This site asks a binder to cover a largely helical surface on which acidic and basic side chains alternate with small nonpolar patches. The target is a RimJ/RimL family protein N-acetyltransferase from Nocardioides, and the binder is a 64-residue minibinder. All structures and outcomes here come from computation, not experiment.

Target: MTFPGAIPTLTDGPVTLRAHRPSDVERSVEQSVDAESVRWTTVPTPYSLDDARDYIGSRARAWLEDTEWPFAVEVDRRFGGSVELRNEGPGRAEVAFGSHPDIRGTGAMERALRLLLAWGFEARSLTTVIWWAHAGNWASRKLAWKVGFSFDGCVRQWLPQRGEMRDAWVGTLLASEPLQPREAWEIAADR

Starting binder: MFVIITRRSRRDDDDFYWVRRRDDDDDEDFILIFSGGQFVLQSDNGLFALTEAEFLSLLRLALR

The predicted pose of the binder on its target:
């Protein structure tokens, strides 16, 4: 992205994707100290205000370098999480996302991910998005399923976390596929 | 009055400065970014391209 090309604002009902802001720092800390965030991601522990500032300050840079396309998830005018696509080369990206605990189970992240993925397929000409999660992260897996990801398998000792190598779940979504579940959850979860 | 509260540098052309107005406790922090030859201000009001002169002017105010 080069200026004056702004980071887009995308809206679906109560959910807005927008650029990160300095004022996101406090709720970003609240998200990152939450036990589920610590358990399933690589956030620093203990998580500090400086960690949040580092993250937020790097988000515009990622856009400038075209390495990542991060959005803040705003719900009811409050920071509620982040969604991003990480550029993996021609037509490929990895999705990443995290939510503040107060928007979990509300459908907000499902809307946010649909906005992100639709934008990525159209505005970045993506053909394939890949999803990774630590094995056992069922919340992430169900959310990926909700927005149309297939489940492609378990890769042993692939994702590092806090000095350890963890088993990883992997899935994909193609530009030709709908942004909705392709099969019942009971079938998808057994794979 | 501006105060730098966080600075990060990865390369000669890759810096950011998290800046707070010293005489204002409100949430009006802003971020000065230098990356890939581009000078950018990030605030709650959006992202703005800066000239090098504008960037350095703001940075000088924050460094004193």
């Amino acid at each position: 992205m080069t200026f004056p090309g702004a980071i887009p604002t995308l809206t679906d009902g109560p959910v807005t994707l927008r650029a990160h802001r300095p004022s996101d720092v406090e709720r970003s800390v609240e998200q990152s100290v939450d036990a589920e965030s610590v358990r399933w991601t690589t956030v620093p522990t203990p998580y500090s205000l400086d960690d949040a500032r580092d993250y937020i300050g790097s988000r515009a840079r990622a856009w400038l370098e075209d390495t990542e396309w991060p959005f803040a998830v705003e719900v009811d005018r409050r920071f509620g999480g982040s969604v991003e696509l990480r550029n993996e080369g021609p037509g490929r990206a990895e999705v990443a996302f995290g939510s503040h605990p107060d928007i979990r189970g509300t459908g907000a992240m499902e809307r946010a991910l649909r906005l992100l993925l639709a934008w990525g397929f159209e505005a970045r000409s993506l053909t394939t998005v890949i999803w990774w999660a630590h094995a056992g992260n069922w919340a992430s897996r169900k959310l990926a399923w909700k927005v149309g990801f297939s489940f492609d398998g378990c890769v042993r000792q692939w994702l590092p976390q806090r000095g350890e190598m963890r088993d990883a779940w992997v899935g994909t979504l193609l530009a030709s596929e709908p942004l909705q579940p392709r099969e019942a959850w009971e079938i998808a979860a057994d794979r | 009055m501006f105060v730098i509260i966080t600075r990060r540098s990865r390369r000669d052309d890759d810096d950011f400065y998290w800046v707070r107005r010293r005489d204002d406790d409100d949430d009006e922090d802003f971020i000065l970014i230098f990356s890939g030859g581009q000078f950018v201000l990030q605030s709650d009001n959006g992202l703005f391209a800066l000239t090098e002169a504008e960037f350095l002017s703001l940075l000088r105010l924050a460094l004193r």

Mutations always refer to the binder. Each step is compared with the best design so far, which stays in place unless a variant improves on it.

Step 1 is D29A+D44N+L47F. D29 grazes target P22, loop residue D44 hydrogen-bonds to target R21 and S23, and L47 rests on target F3, I7 and A60. Predicted affinity falls. No reliable pose emerges, so the cause is uncertain, although two well-connected positions change at once.

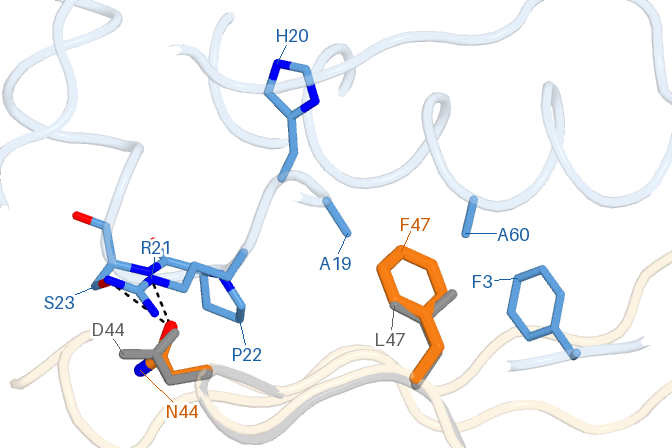
L47F and D44N near target F3, R21 and S23, with old side chains gray, new ones orange and target residues blue. In every panel, a dashed line is a polar contact in that particular model; some don't hold up in repeat predictions, and the text doesn't count them.

Step 2, R8Y+R10D+W18Q, replaces salt bridges to target D54 and E65, along with a tryptophan lying across target P22, V25, R53 and I56. Binding is probably impaired. The variant cannot be placed with confidence; it may miss both the positive charges and the large ring.

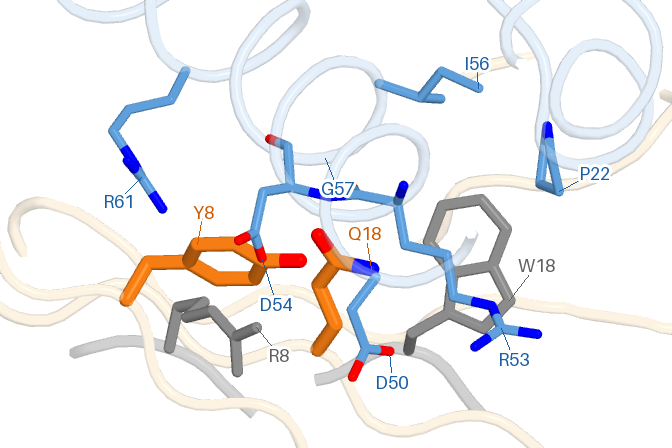
W18Q and R8Y overlaid on the earlier pose, near target P22, D54 and I56.

Step 3 is F16E+W18F+S35A. Besides W18, it changes F16, which covers target D54 and G57, and S35, which hydrogen-bonds to target E65. The variant is predicted to engage about as strongly as before. E16 pairs with target R61 but sits near target D54, F18 keeps most of the tryptophan's patch, and A35 gives up the hydrogen bond. Gains and losses may cancel.

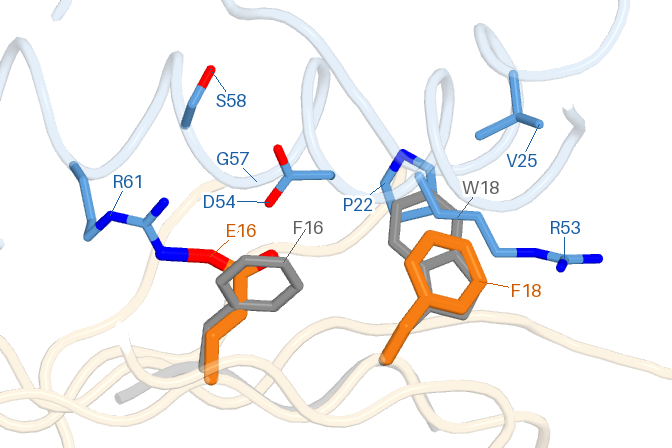
F16E and W18F near target P22, D54 and R61.

Step 4, R20Y+D44R+L47N, alters an arginine near the like-charged target R53, together with the D44 hydrogen bonds and L47 packing. Predicted affinity drops sharply. No dependable pose results. Reversing the charge beside target R21 and putting an amide on a nonpolar patch are both plausible causes.

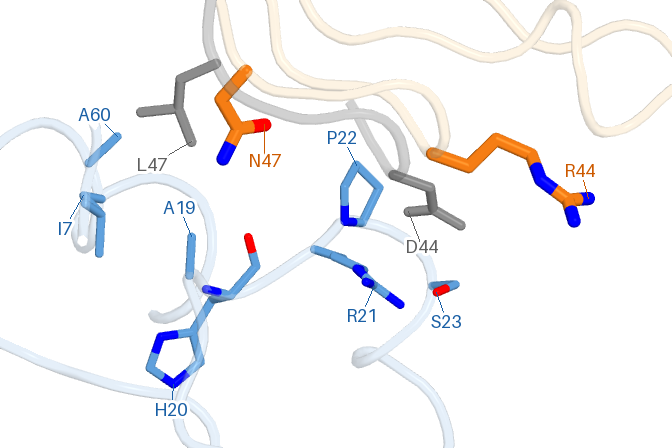
D44R and L47N overlaid on the earlier pose, near target I7, R21 and S23.

Step 5 is I5S+F16L+Q42H. I5 touches target R53, F16 covers target D54 and G57, and Q42 hydrogen-bonds to the backbone of target H20. Modelled binding is essentially unchanged. H42 preserves that bond and reaches target A60, perhaps offsetting the reduced packing of S5 and L16.

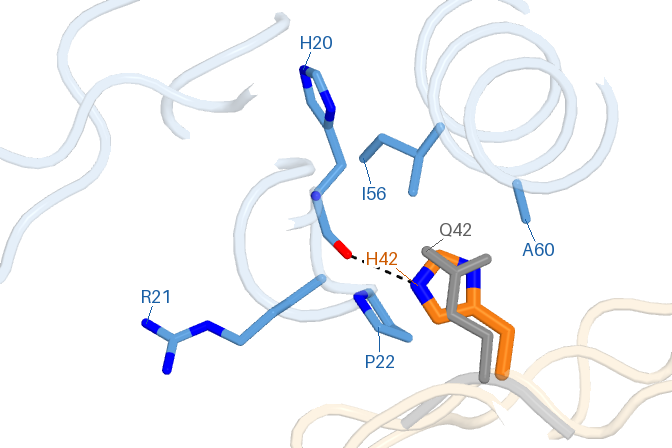
Q42H near target H20 and A60.

Step 6, R8E+F16E, replaces two residues that contact target D54. The modelled variant binds about equally well. Both glutamates lie near that aspartate, but E16 bridges to target R61 and binder R10 picks up target D54, which may compensate.

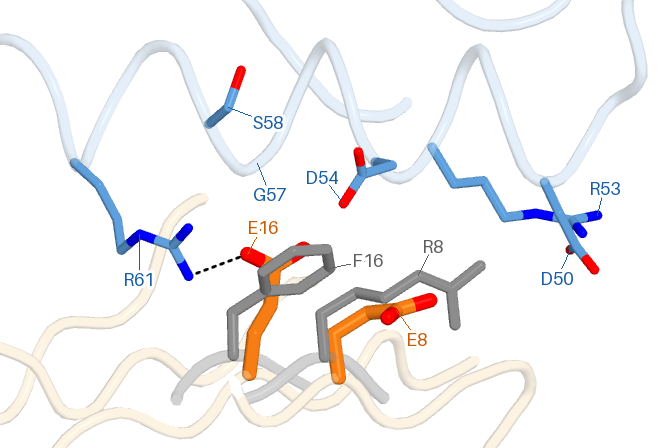
F16E and R8E near target D54 and R61.

Step 7, D44E+F48Y, lengthens the acid beside target R21 and S23 and changes a ring that skims target F3. Predicted affinity is level. E44 keeps the hydrogen bonds to target S23 and forms a salt bridge with target R21, while Y48 makes no lasting contact. Either acid seems to fit at position 44.

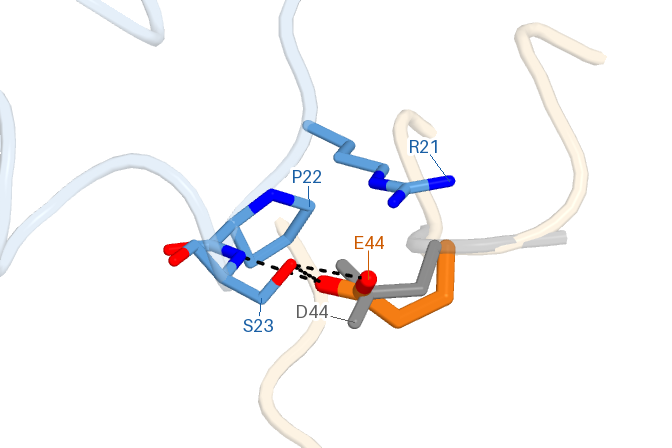
D44E near target R21 and S23.

Step 8 is T6L+S43T+N45D. T6, on the first strand, hydrogen-bonds to target D50, S43 brushes target R21 and P22, and N45 has no stable partner. Binding probably improves, and all three mutations are carried forward. L6 now lies against target R53, while the contacts at 43 and 45 are unchanged. Leucine may suit the arginine's aliphatic stem, though its contribution is not isolated.

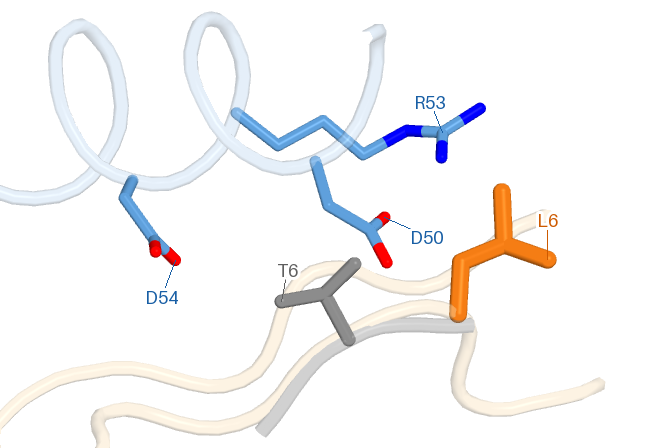
T6L near target D50 and R53.

Step 9, F30L+D44S, changes a marginal contact with target P22 and the acid bonded to target S23. The variant is predicted to engage far more weakly. It has no credible pose. Asparagine, arginine and serine at 44 have each accompanied this result, whereas glutamate has not, suggesting that the negative charge matters.

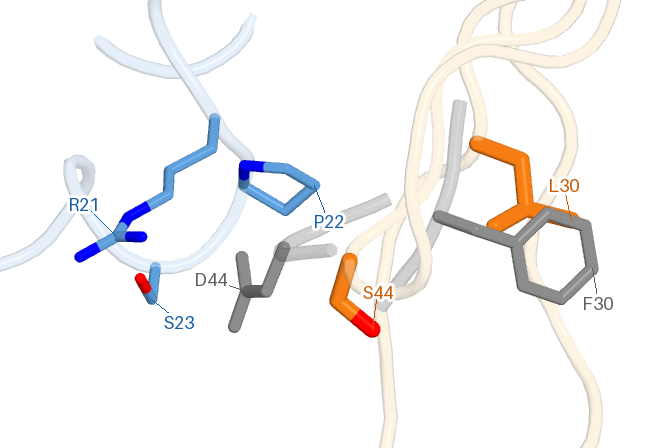
D44S and F30L overlaid on the earlier pose, near target R21, P22 and S23.

Step 10 is L6K+R11F+V40A. L6 rests on target R53, loop residue R11 is near target R61, and V40 just reaches target L64. Predicted affinity declines. K6 gains a salt bridge to target D54 and A40 contacts target F3 and L64, while F11 has no steady partner. These contacts do not readily explain the loss.

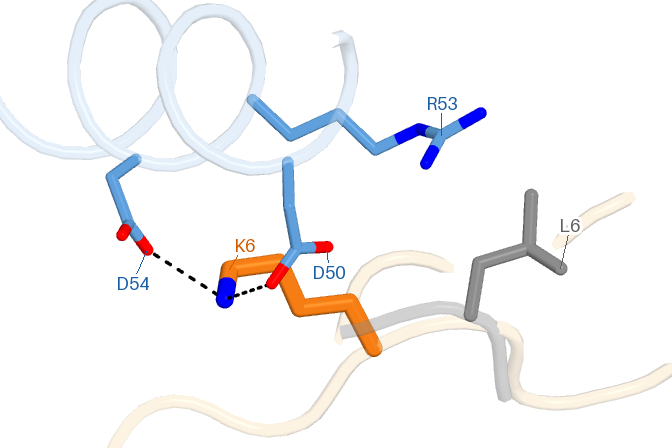
L6K near target D50, R53 and D54.

Step 11 is S35A+G36A+Q38R. S35 touches target R61 and bonds to E65, G36 has no regular contact, and Q38 touches target L64 and bonds to the M1 backbone. Stronger binding is expected, and this variant becomes the best design so far. Both hydrogen bonds disappear, but A36 joins R38 against target L64. Added nonpolar contact may outweigh the exposed polar bonds.

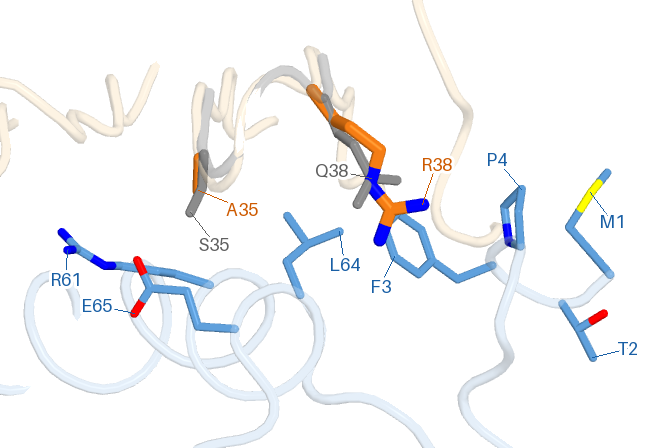
Q38R and S35A near target M1, R61, L64 and E65.

Step 12, I31H+R38F, replaces a strand isoleucine on target P22 and G57 and the arginine on target L64. Modelled engagement is much weaker. F38 spreads over the target's N-terminal residues, H31 shifts from target G57 toward R53 and I56, and binder L6 and R7 lose target R53. A polar ring at 31 may fit poorly and disturb the first strand.

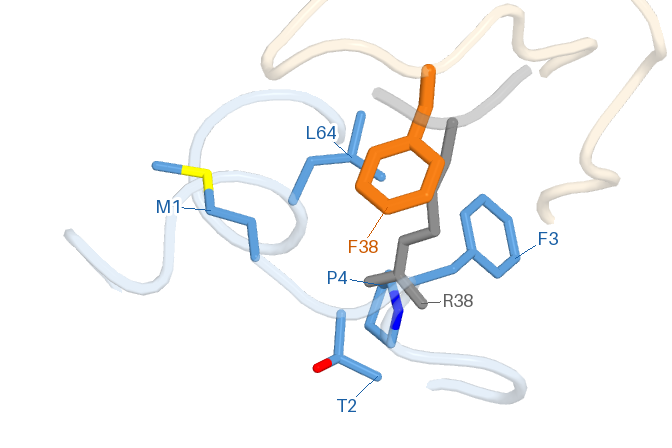
R38F near target M1, F3 and L64.

Step 13 is R7H+A49P. R7 touches target R53 and forms salt bridges with target D50 and D54, while A49 has no persistent contact. Predicted affinity rises, and both mutations are kept. H7 lies against all three target residues and hydrogen-bonds to D54, P49 meets target M1, and binder R10 gains contacts with target D51 and D54. A compact, mostly neutral ring may suit this mixed-charge patch, though proline could also contribute.

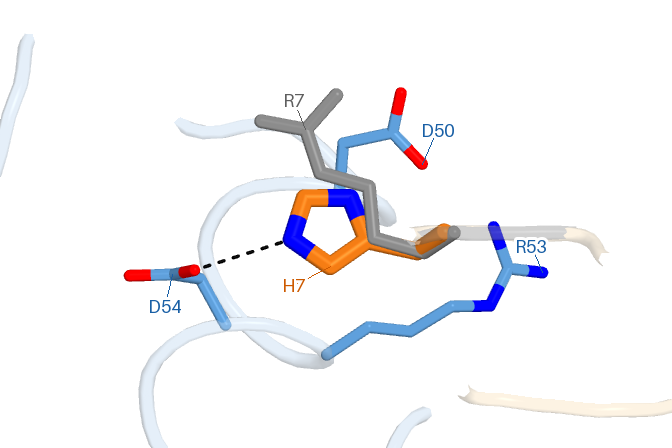
R7H near target D50, R53 and D54.

Step 14, R20F+I31P+T43V, changes the arginine near target R53, the isoleucine on target P22 and G57, and a threonine skirting target R21 and P22. Binding is probably severely impaired. No trustworthy pose is found. Proline lacks a backbone NH and may disrupt the third strand.

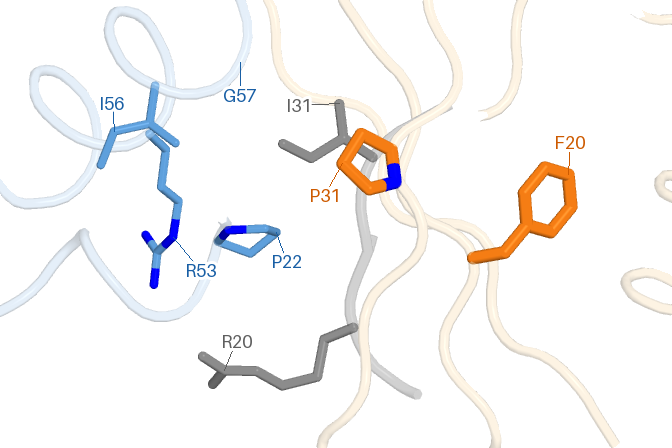
I31P and R20F overlaid on the earlier pose, near target P22, R53 and G57.

Step 15 is R11H+D15R+F16E. R11 and D15 both touch target R61, the latter through a salt bridge, and F16 covers target D54, G57 and S58. The variant is expected to engage less strongly. H11 and R15 lose contact, and binder H7 loses its hydrogen bond to target D54. E16 pairs with target R61, apparently without making up the difference.

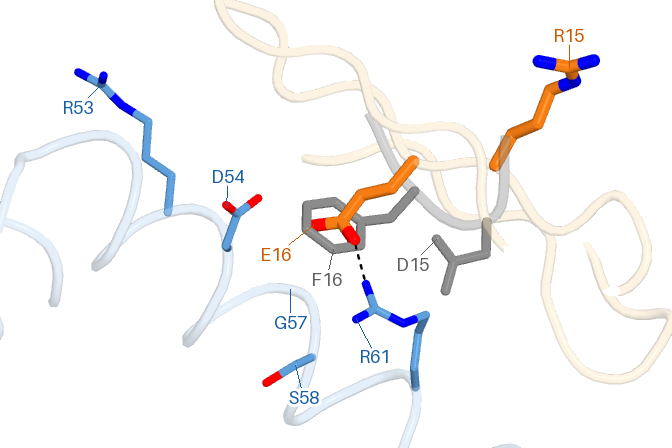
F16E and D15R near target D54, G57 and R61.

Step 16, S9K+F16E+Q42L, alters a serine grazing target D54 and R61, the F16 ring, and the glutamine bonded to target H20. Predicted affinity decreases. K9 bridges to target D54, but binder R10 loses its hold on target D51 and D54, E16 sits near like charge, and L42 trades its hydrogen bond for contact with target P22. The new salt bridge may simply displace existing interactions.

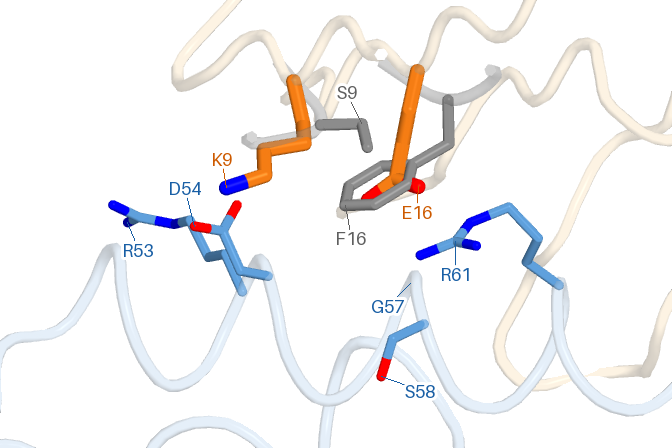
F16E and S9K near target D54, G57 and R61.

Step 17, L6M+R11K, makes conservative changes at residues touching target R53 and R61, respectively. Binding probably weakens. M6 spreads across target D50, R53 and D54, while binder H7 loses much of its contact there and K11 has no stable partner. As with lysine, a longer side chain at 6 may intrude on its neighbor's site, although both variants also remove R11.

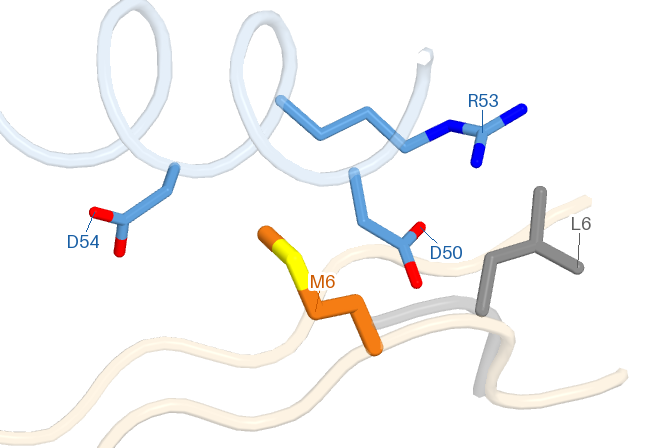
L6M near target D50, R53 and D54.

Step 18 is R10Q+F16E+Q42L. R10 bridges to target D51 and bonds to D54 through its backbone, F16 covers target G57 and its neighbors, and Q42 bonds to target H20. Modelled engagement is weaker. Q10 makes no lasting contact, L42 again lacks the hydrogen bond, and E16 pairs with target R61 as binder D15 loses that salt bridge. The net loss of polar interactions is a likely cause.

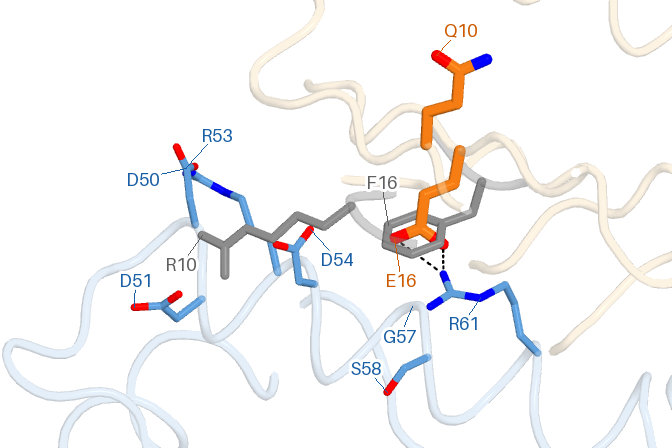
F16E and R10Q near target D51, D54 and R61.

The best design overall is that of step 13, carrying T6L+R7H+S35A+G36A+Q38R+S43T+N45D+A49P. It has a confidently modelled interface and is predicted to bind far better than the start.

Final binder: MFVIILHRSRRDDDDFYWVRRRDDDDDEDFILIFAAGRFVLQTDDGLFPLTEAEFLSLLRLALR

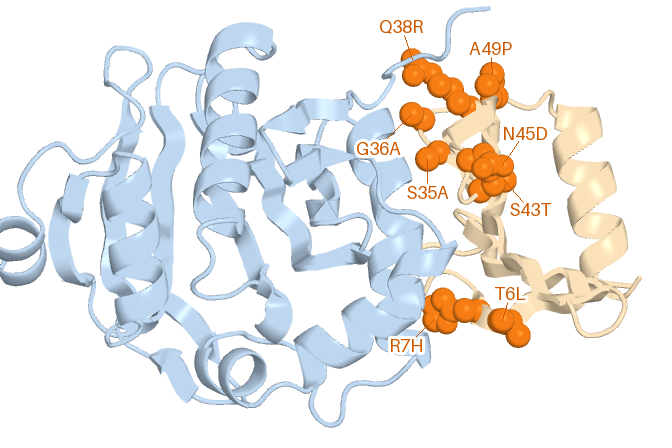
The final complex, with the target pale blue, the binder pale orange and side chains that differ from the start as orange spheres.

The predictions favor a nonpolar strand face edged by specific polar contacts, although no mutation was tested alone. That face comprises an aromatic residue at 18 and isoleucine at 31 around target P22, F16 over target G57, and V40 and L47 near target F3. Alanines at 35 and 36 suit target L64. At the edges, the models prefer an acid at 44 beside target R21 and S23, a hydrogen-bond donor at 42 for the target H20 backbone, L6 and H7 against target R53, R10 toward target D51, and R11 and D15 beside target R61.

They disfavor variants that remove the acid at 44, put histidine or proline at 31, lengthen residue 6 or replace R11. Glutamate at 16 is tolerated in the starting background but accompanies predicted losses in the improved one, and an added salt bridge does not by itself signal better predicted binding.